User: The target is the ribonuclease VapC from Pleomorphomonas.

Target sequence: MFVDASAIIAMIAGETDGERLAGQLQSAPPSERITSVIAVWEAVAGLHRLTKLPLSAIELKVRSFLATASIEVIPLTLDHLSPALDAFDRYGRHRLPESERNKALNLGDCFHYAAARRAGTGILHKDAGLALTDLPPA

Starting nanobody, numbered sequentially along the chain: QVQLVQSGGGLVQAGGSLRLSCAASVRISSIIYSGWYRQAPGKQRELVADIFGKFFPTYADSGKGRFTISRDNAKNTVYLQMNRLKPEDTAVYYCHAVRSAEGSEEAWGQGTQVTVSS

The predicted pose of the binder on its target:
Amino acid sequence: MFVDASAIIAMIAGETDGERLAGQLQSAPPSERITSVIAVWEAVAGLHRLTKLPLSAIELKVRSFLATASIEVIPLTLDHLSPALDAFDRYGRHRLPESERNKALNLGDCFHYAAARRAGTGILHKDAGLALTDLPPA
Amino acid sequence: QVQLVQSGGGLVQAGGSLRLSCAASVRISSIIYSGWYRQAPGKQRELVADIFGKFFPTYADSGKGRFTISRDNAKNTVYLQMNRLKPEDTAVYYCHAVRSAEGSEEAWGQGTQVTVSS
Repeated sequence: MFVDASAIIAMIAGETDGERLAGQLQSAPPSERITSVIAVWEAVAGLHRLTKLPLSAIELKVRSFLATASIEVIPLTLDHLSPALDAFDRYGRHRLPESERNKALNLGDCFHYAAARRAGTGILHKDAGLALTDLPPA
Repeated sequence: QVQLVQSGGGLVQAGGSLRLSCAASVRISSIIYSGWYRQAPGKQRELVADIFGKFFPTYADSGKGRFTISRDNAKNTVYLQMNRLKPEDTAVYYCHAVRSAEGSEEAWGQGTQVTVSS
């Protein structure tokens, strides 16, 4: 199970979907729970936007959550590049009218798509763009 | 506007317990961050404990293992349970809250004195 920044934010902030996402996370074996440093960065940035709290305080909170939830931060490598470019070609903003570009995969999403495909898993998320991909349910 | 009204506090012997309360004027479900801070005379205000939403508390080392932050959405209230109190816990305690709205709205409680006698 690849854990996206949108799911991390929802669980930490106590959003309406946070309890449901926490339940889905707990259904996966701890050894299969993964994320990336880009997802950590995006979670910190998102919580900063919501709260205006210092980035260092938020980083500590996100890292503590990852440790408590047994989520491993995996490296993104050159082996992810071709699948990430394929994801961008299929789901990137150039494939959508301007009014729907919030449903496009950004750079981070494309690499997270590649990481999930390589691990043979889905993504735990609240992202409209990731929901439109051919990835299996988390 | 978010308004926070504190209650609890007072004088307690070392080793005793207190529960601080912080009631919000808005639905607590719209508050994404709650924190308890303290300020001793001549010192800067410091974080004691905070919580994002209702699930993920963090504690300063000074209170870790002794203090518990919690939320009660039905009562629109944030709590700080303080156990095994020490004289160095003597301070004015303030609650802090941040709403989820863009352009985030924050509020501070009025403060409550906690005095721990040896």

Reply: All structures and outcomes here are predictions from a structural model, plausible but not verified by measurement.

User: What happens with the binder edits Asp50→Arg/Ser104→Asp?

Reply: Asp50 in CDR2 forms a salt bridge with the target's Lys61, while Ser104 in CDR3 grazes target Leu50, Thr51 and Lys52. The mutant scores below the starting design, which remains the parent. It has no reliable pose. Arginine would put a positive charge beside Lys61, a plausible cause, though the edits cannot be separated.

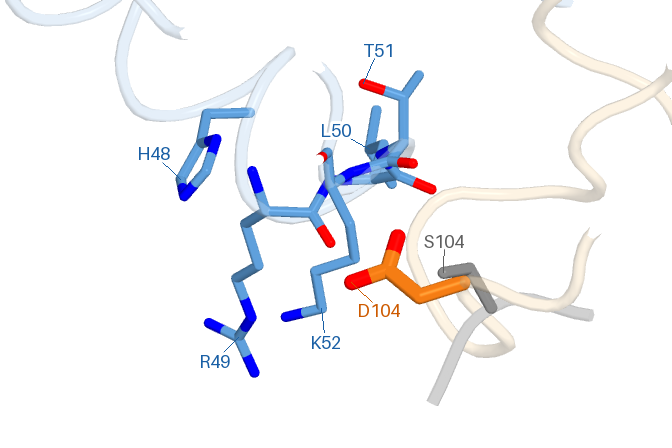
Ser104→Asp, overlaid on the parent's pose near target Leu50, Thr51 and Lys52, with the old side chain gray, the new one orange and target residues blue. The close-ups each come from a single predicted structure, whose polar contacts are dashed; the text goes by what most predictions agree on, which may be fewer bonds.

User: What about Tyr33→Ile?

Reply: Tyr33 in CDR1 rests against the target's Leu53. Predicted affinity is lower, so tyrosine stays. The model cannot place this mutant with confidence; perhaps this particular parent depends on the larger ring's reach.

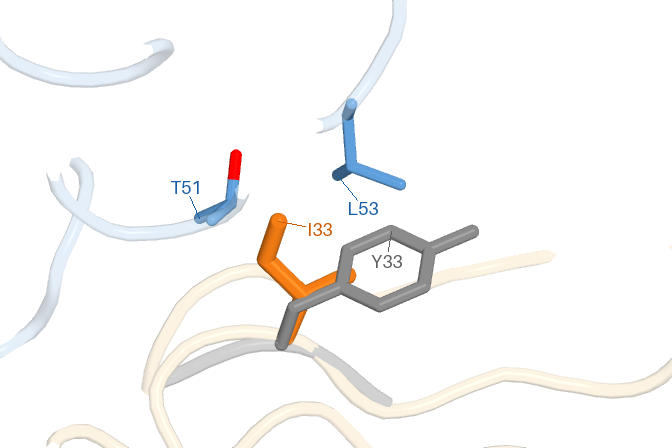
Tyr33→Ile, overlaid on the parent's pose beside target Thr51 and Leu53.

User: And Ile51→Val/Phe52→Tyr?

Reply: In CDR2, Ile51 only brushes the target's Lys61, whereas Phe52 lies against target Ile12, Leu53 and Lys61. The pair is inferior by the score and is dropped. No dependable pose emerges. A hydroxyl may be costly in such greasy surroundings, but the valine could also be responsible.

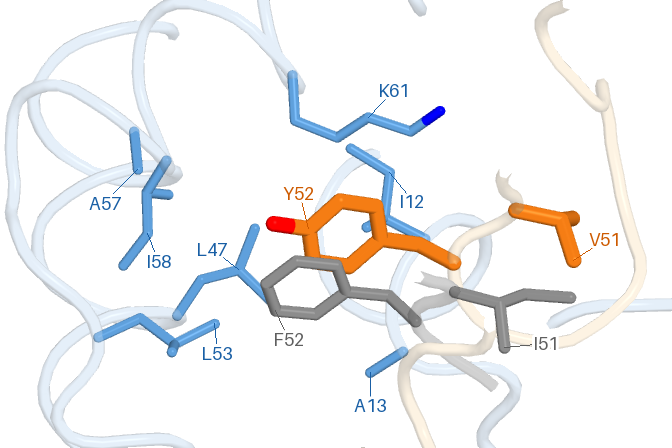
Ile51→Val/Phe52→Tyr, with target Ile12, Leu47, Leu53 and Lys61.

User: How does Val98→Ile fare?

Reply: Val98 in CDR3 sits against the target's Thr51. The mutant is predicted to bind more tightly and becomes the parent. Ile98 keeps that contact and also reaches target Leu53, so its extra carbon probably extends the hydrophobic packing.

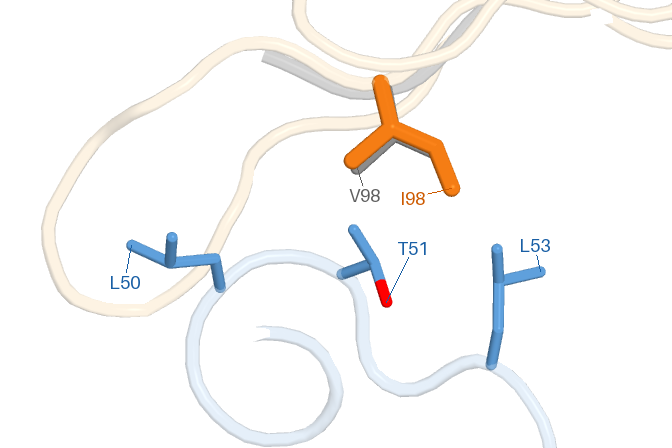
Val98→Ile beside target Leu50, Thr51 and Leu53.

User: What does Ser100→Arg do?

Reply: Ser100 in CDR3 makes only glancing contact with the target's Leu50. Predicted affinity is essentially unchanged, and the parent is retained. Arg100 lies against target Glu15 and forms a salt bridge with it. The cost of shedding water and fixing a flexible side chain may cancel that attraction.

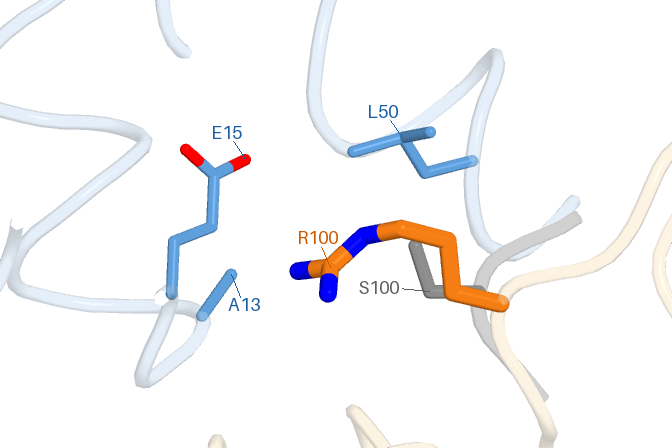
Ser100→Arg near target Ala13, Glu15 and Leu50.

User: And Asp50→Asn?

Reply: Asp50 is the salt-bridge partner of the target's Lys61. This mutant scores far below the parent and is discarded. Its placement on the target is uncertain. Asparagine is about the same size but neutral, which suggests that the negative charge matters and fits the earlier result with arginine.

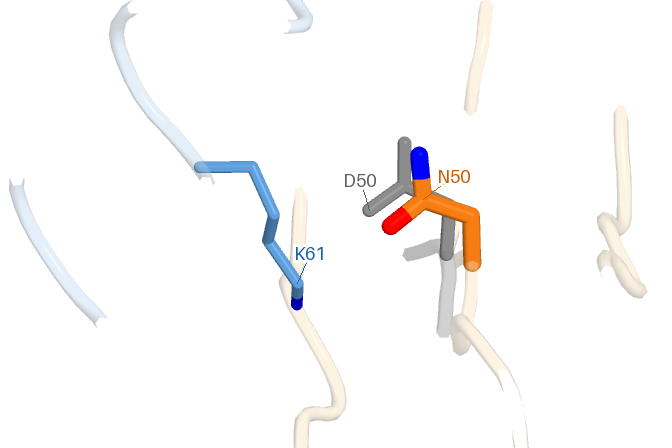
Asp50→Asn beside target Lys61.

User: What comes of Lys54→Gly/Ser100→Arg/Ser104→Pro?

Reply: All three old residues touch the target lightly: Lys54 in CDR2 at Glu19, Ser100 at Leu50, and Ser104 at Leu50, Thr51 and Lys52. Predicted affinity is higher, and all three edits enter the parent.

Gly54 makes a backbone-to-backbone hydrogen bond with target Ile12. Arg100 pairs with target Glu15 and hydrogen-bonds to the backbone of Ala13, while Pro104 settles against target Thr51 and Lys52. Glycine may let its loop approach more closely, and proline may stiffen CDR3. Arginine did little alone, but no single edit can be credited.

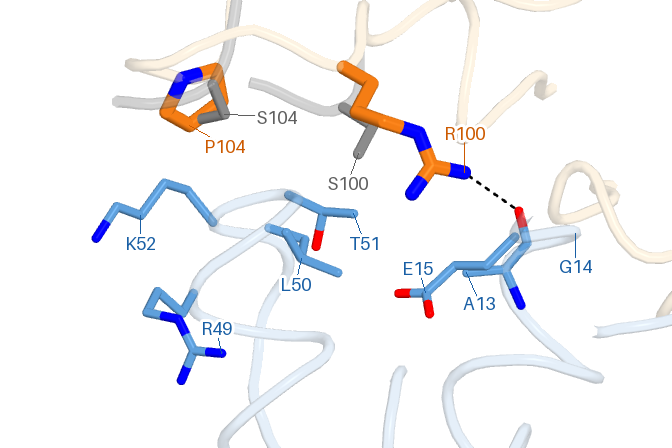
Ser100→Arg and Ser104→Pro, with target Ala13, Glu15, Thr51 and Lys52.

User: What about Phe55→Asp?

Reply: Phe55 in CDR2 has no consistent contact with the target. The mutant is superior by the score and takes over as parent. Asp55 has no lasting contact either, and the binder's Phe52 loses its packing against target Leu47 and Thr51. The contacts do not explain the gain.

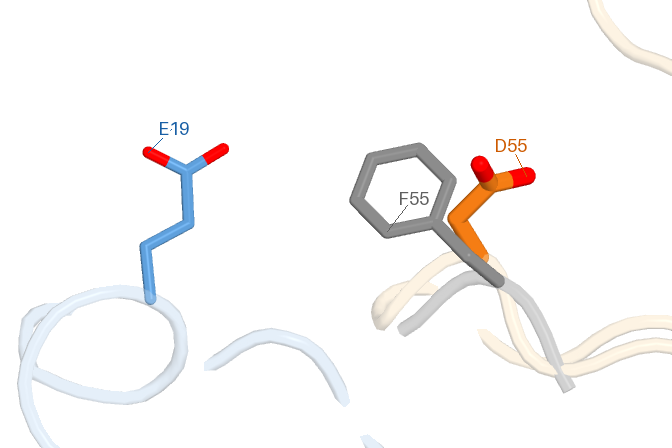
Phe55→Asp, with target Glu19.

User: How about Arg100→Pro?

Reply: In this parent, Arg100 hydrogen-bonds to the backbone of target Ala13 and Gly14. The mutant scores about level with it, so arginine stays. Pro100 gives up those bonds and merely skims target Leu50. As with the serine comparison, arginine's polar contacts seem to add little overall.

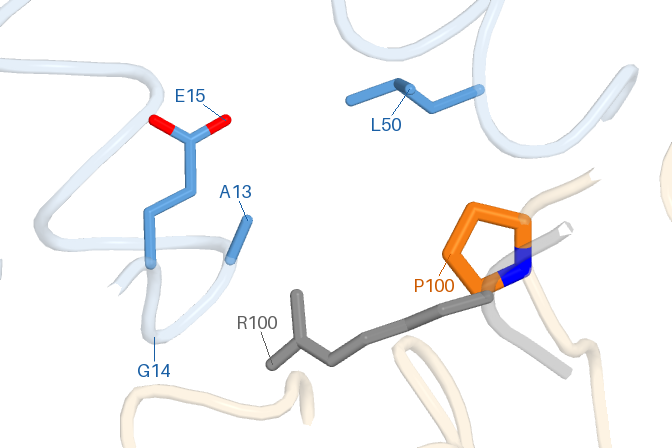
Arg100→Pro near target Ala13, Gly14, Glu15 and Leu50.

User: What happens with Phe52→Met?

Reply: Phe52 now leans on the target's Ile12 and Lys61. With methionine, predicted affinity is higher, and the edit is carried forward. Met52 touches the same residues. A flexible, nonpolar chain may fit between them more comfortably than a rigid ring, though the contacts alone do not show why.

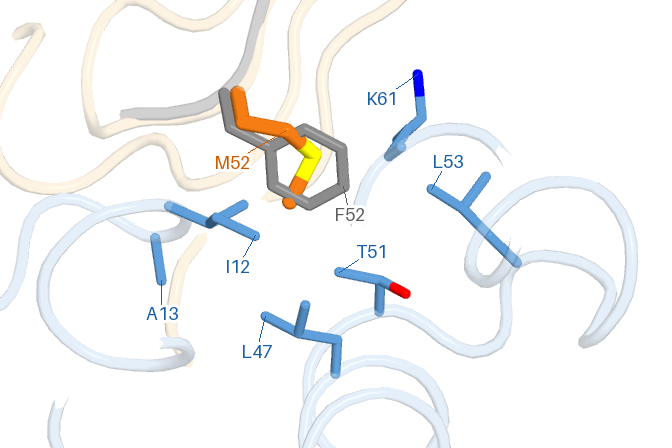
Phe52→Met among target Ile12, Leu47, Leu53 and Lys61.

User: And Tyr33→Met/Thr58→Tyr/Pro104→Tyr?

Reply: Tyr33 contacts the target's Leu53, Thr58 in CDR2 lightly touches target Lys61, and Pro104 rests on target Lys52. The mutant is predicted to bind much more weakly, leaving the parent in place. The model finds no convincing pose. The added rings might crowd the interface, but any of the three edits could be to blame.

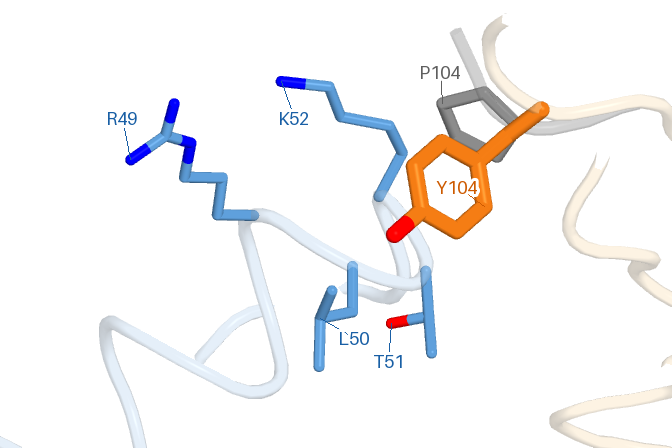
Pro104→Tyr, overlaid on the parent's pose near target Leu50, Thr51 and Lys52.

User: What does Tyr33→Ile do in the current parent?

Reply: Tyr33 still lies against the target's Leu53. This time the two designs are comparable by the score, and tyrosine is kept. Ile33 maintains the Leu53 contact. Since the same edit hurt the starting design, the intervening changes may have made the interface less dependent on the ring.

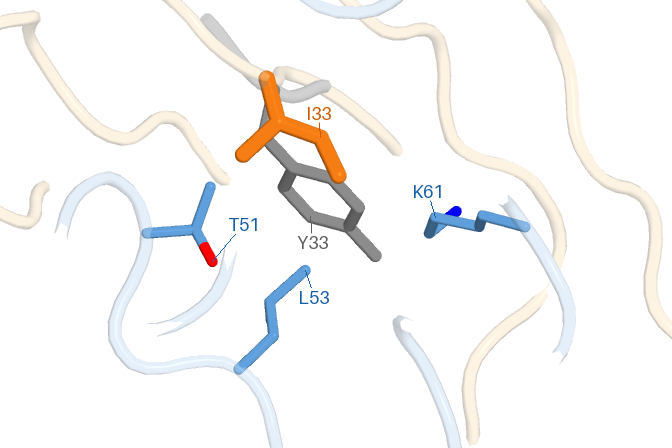
Tyr33→Ile beside target Thr51, Leu53 and Lys61.

User: What about Phe56→Trp/Arg100→Met?

Reply: Phe56 in CDR2 sits against the target's Phe65, and Arg100 bonds to the backbone of target Ala13 and Gly14. The mutant scores below the parent, and neither edit is kept.

Trp56 hydrogen-bonds to the backbone of target Met11 and contacts Ile12, Phe65 and Thr68. Met100 lies on target Leu50, while the binder's Ile32 loses touch with target Ala13. Position 100 tolerated proline, so suspicion leans toward the bulky tryptophan shifting the fit, but neither edit is isolated.

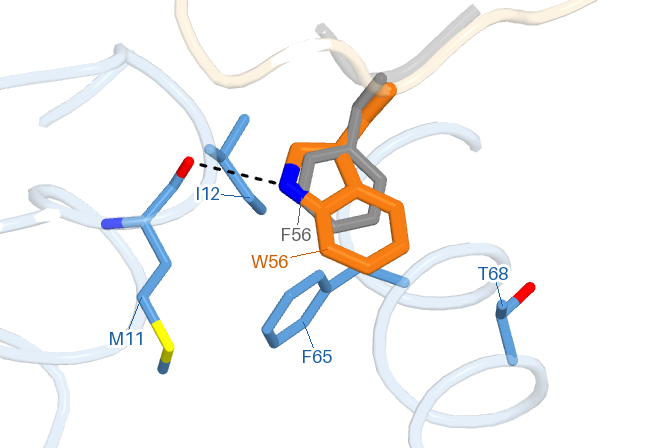
Phe56→Trp with target Met11, Ile12, Phe65 and Thr68.

User: How does Ile32→Glu fare?

Reply: Ile32 in CDR1 nestles against the target's Ala13, Leu50 and Thr51. Predicted affinity is far lower, so isoleucine stays. Glu32 holds no stable contact, and Arg100 loses its bonds to the backbone of target Ala13 and Gly14, although the binder's Met52 gains contact with target Leu47. A charged group probably cannot replace isoleucine on this largely nonpolar patch.

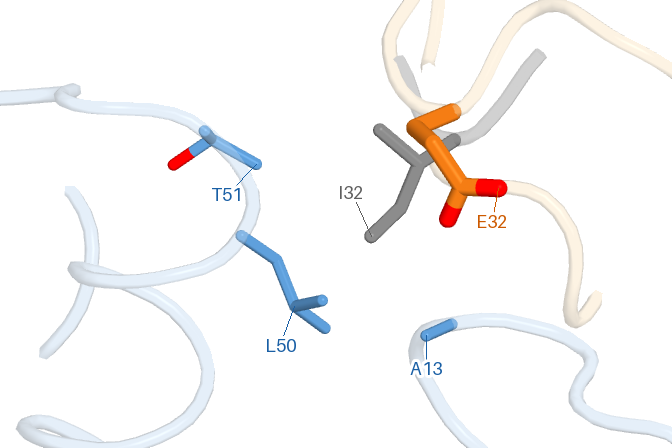
Ile32→Glu near target Ala13, Leu50 and Thr51.

User: And Ile31→Leu/Ala101→Gly?

Reply: Neither Ile31 in CDR1 nor Ala101 in CDR3 touches the target consistently. The mutant scores above the parent and replaces it. The new residues make no persistent contact either. An effect on loop shape is conceivable, but the contacts offer no explanation, and the edits cannot be told apart.

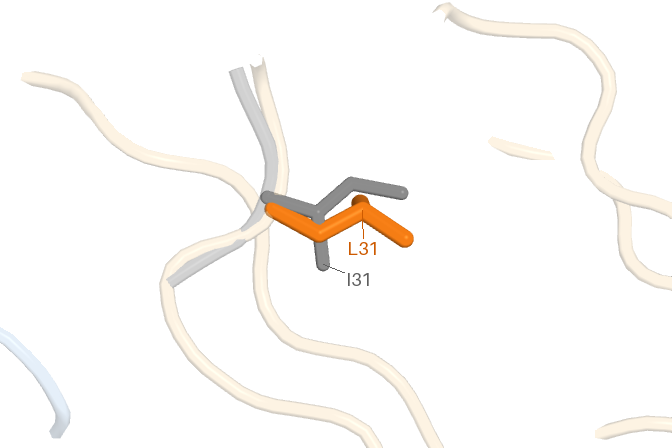
Ile31→Leu, with no target residue close enough to be drawn.

User: Which design is best overall?

Reply: That latest mutant, which carries Ile31→Leu/Phe52→Met/Lys54→Gly/Phe55→Asp/Val98→Ile/Ser100→Arg/Ala101→Gly/Ser104→Pro. It scores far above the starting design, and its interface is predicted with confidence.

Final sequence: QVQLVQSGGGLVQAGGSLRLSCAASVRISSLIYSGWYRQAPGKQRELVADIMGGDFPTYADSGKGRFTISRDNAKNTVYLQMNRLKPEDTAVYYCHAIRRGEGPEEAWGQGTQVTVSS

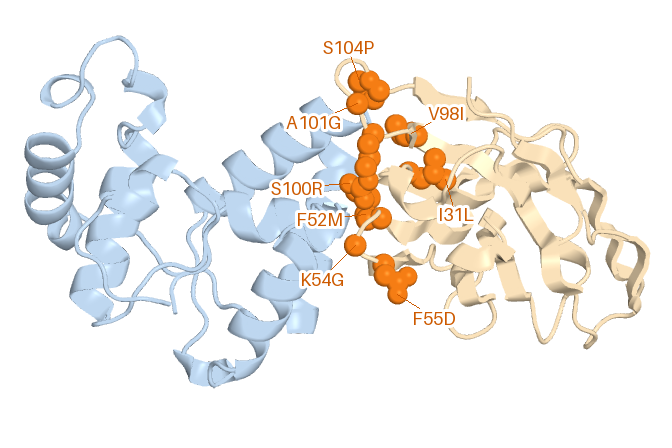
The whole final complex, with the target pale blue, the binder pale orange and side chains that differ from the start as orange spheres.

User: What does this target want from a binder?

Reply: The predictions favor a negative charge at binder position 50, facing the target's Lys61, with Thr58 hydrogen-bonding to the same lysine. Around that pair they favor nonpolar packing: Ile32 on target Ala13, Leu50 and Thr51; Ile98 on target Thr51 and Leu53; Met52 on target Ile12 and Lys61; and Phe56 on target Ser64 and Phe65. Position 33 covers target Leu53, with tyrosine the safer choice and isoleucine tolerated only in a later parent.

Gly54, bonding to the backbone of target Ile12, and Pro104, against target Leu50, Thr51 and Lys52, are favored as part of a group of edits. Position 100 is permissive, with serine and proline each scoring like arginine.

The predictions argue most clearly against removing the charge at 50 or introducing glutamate at 32. Tyrosine at 52, 58 or 104 and tryptophan at 56 also warrant caution, though each appears only alongside other edits.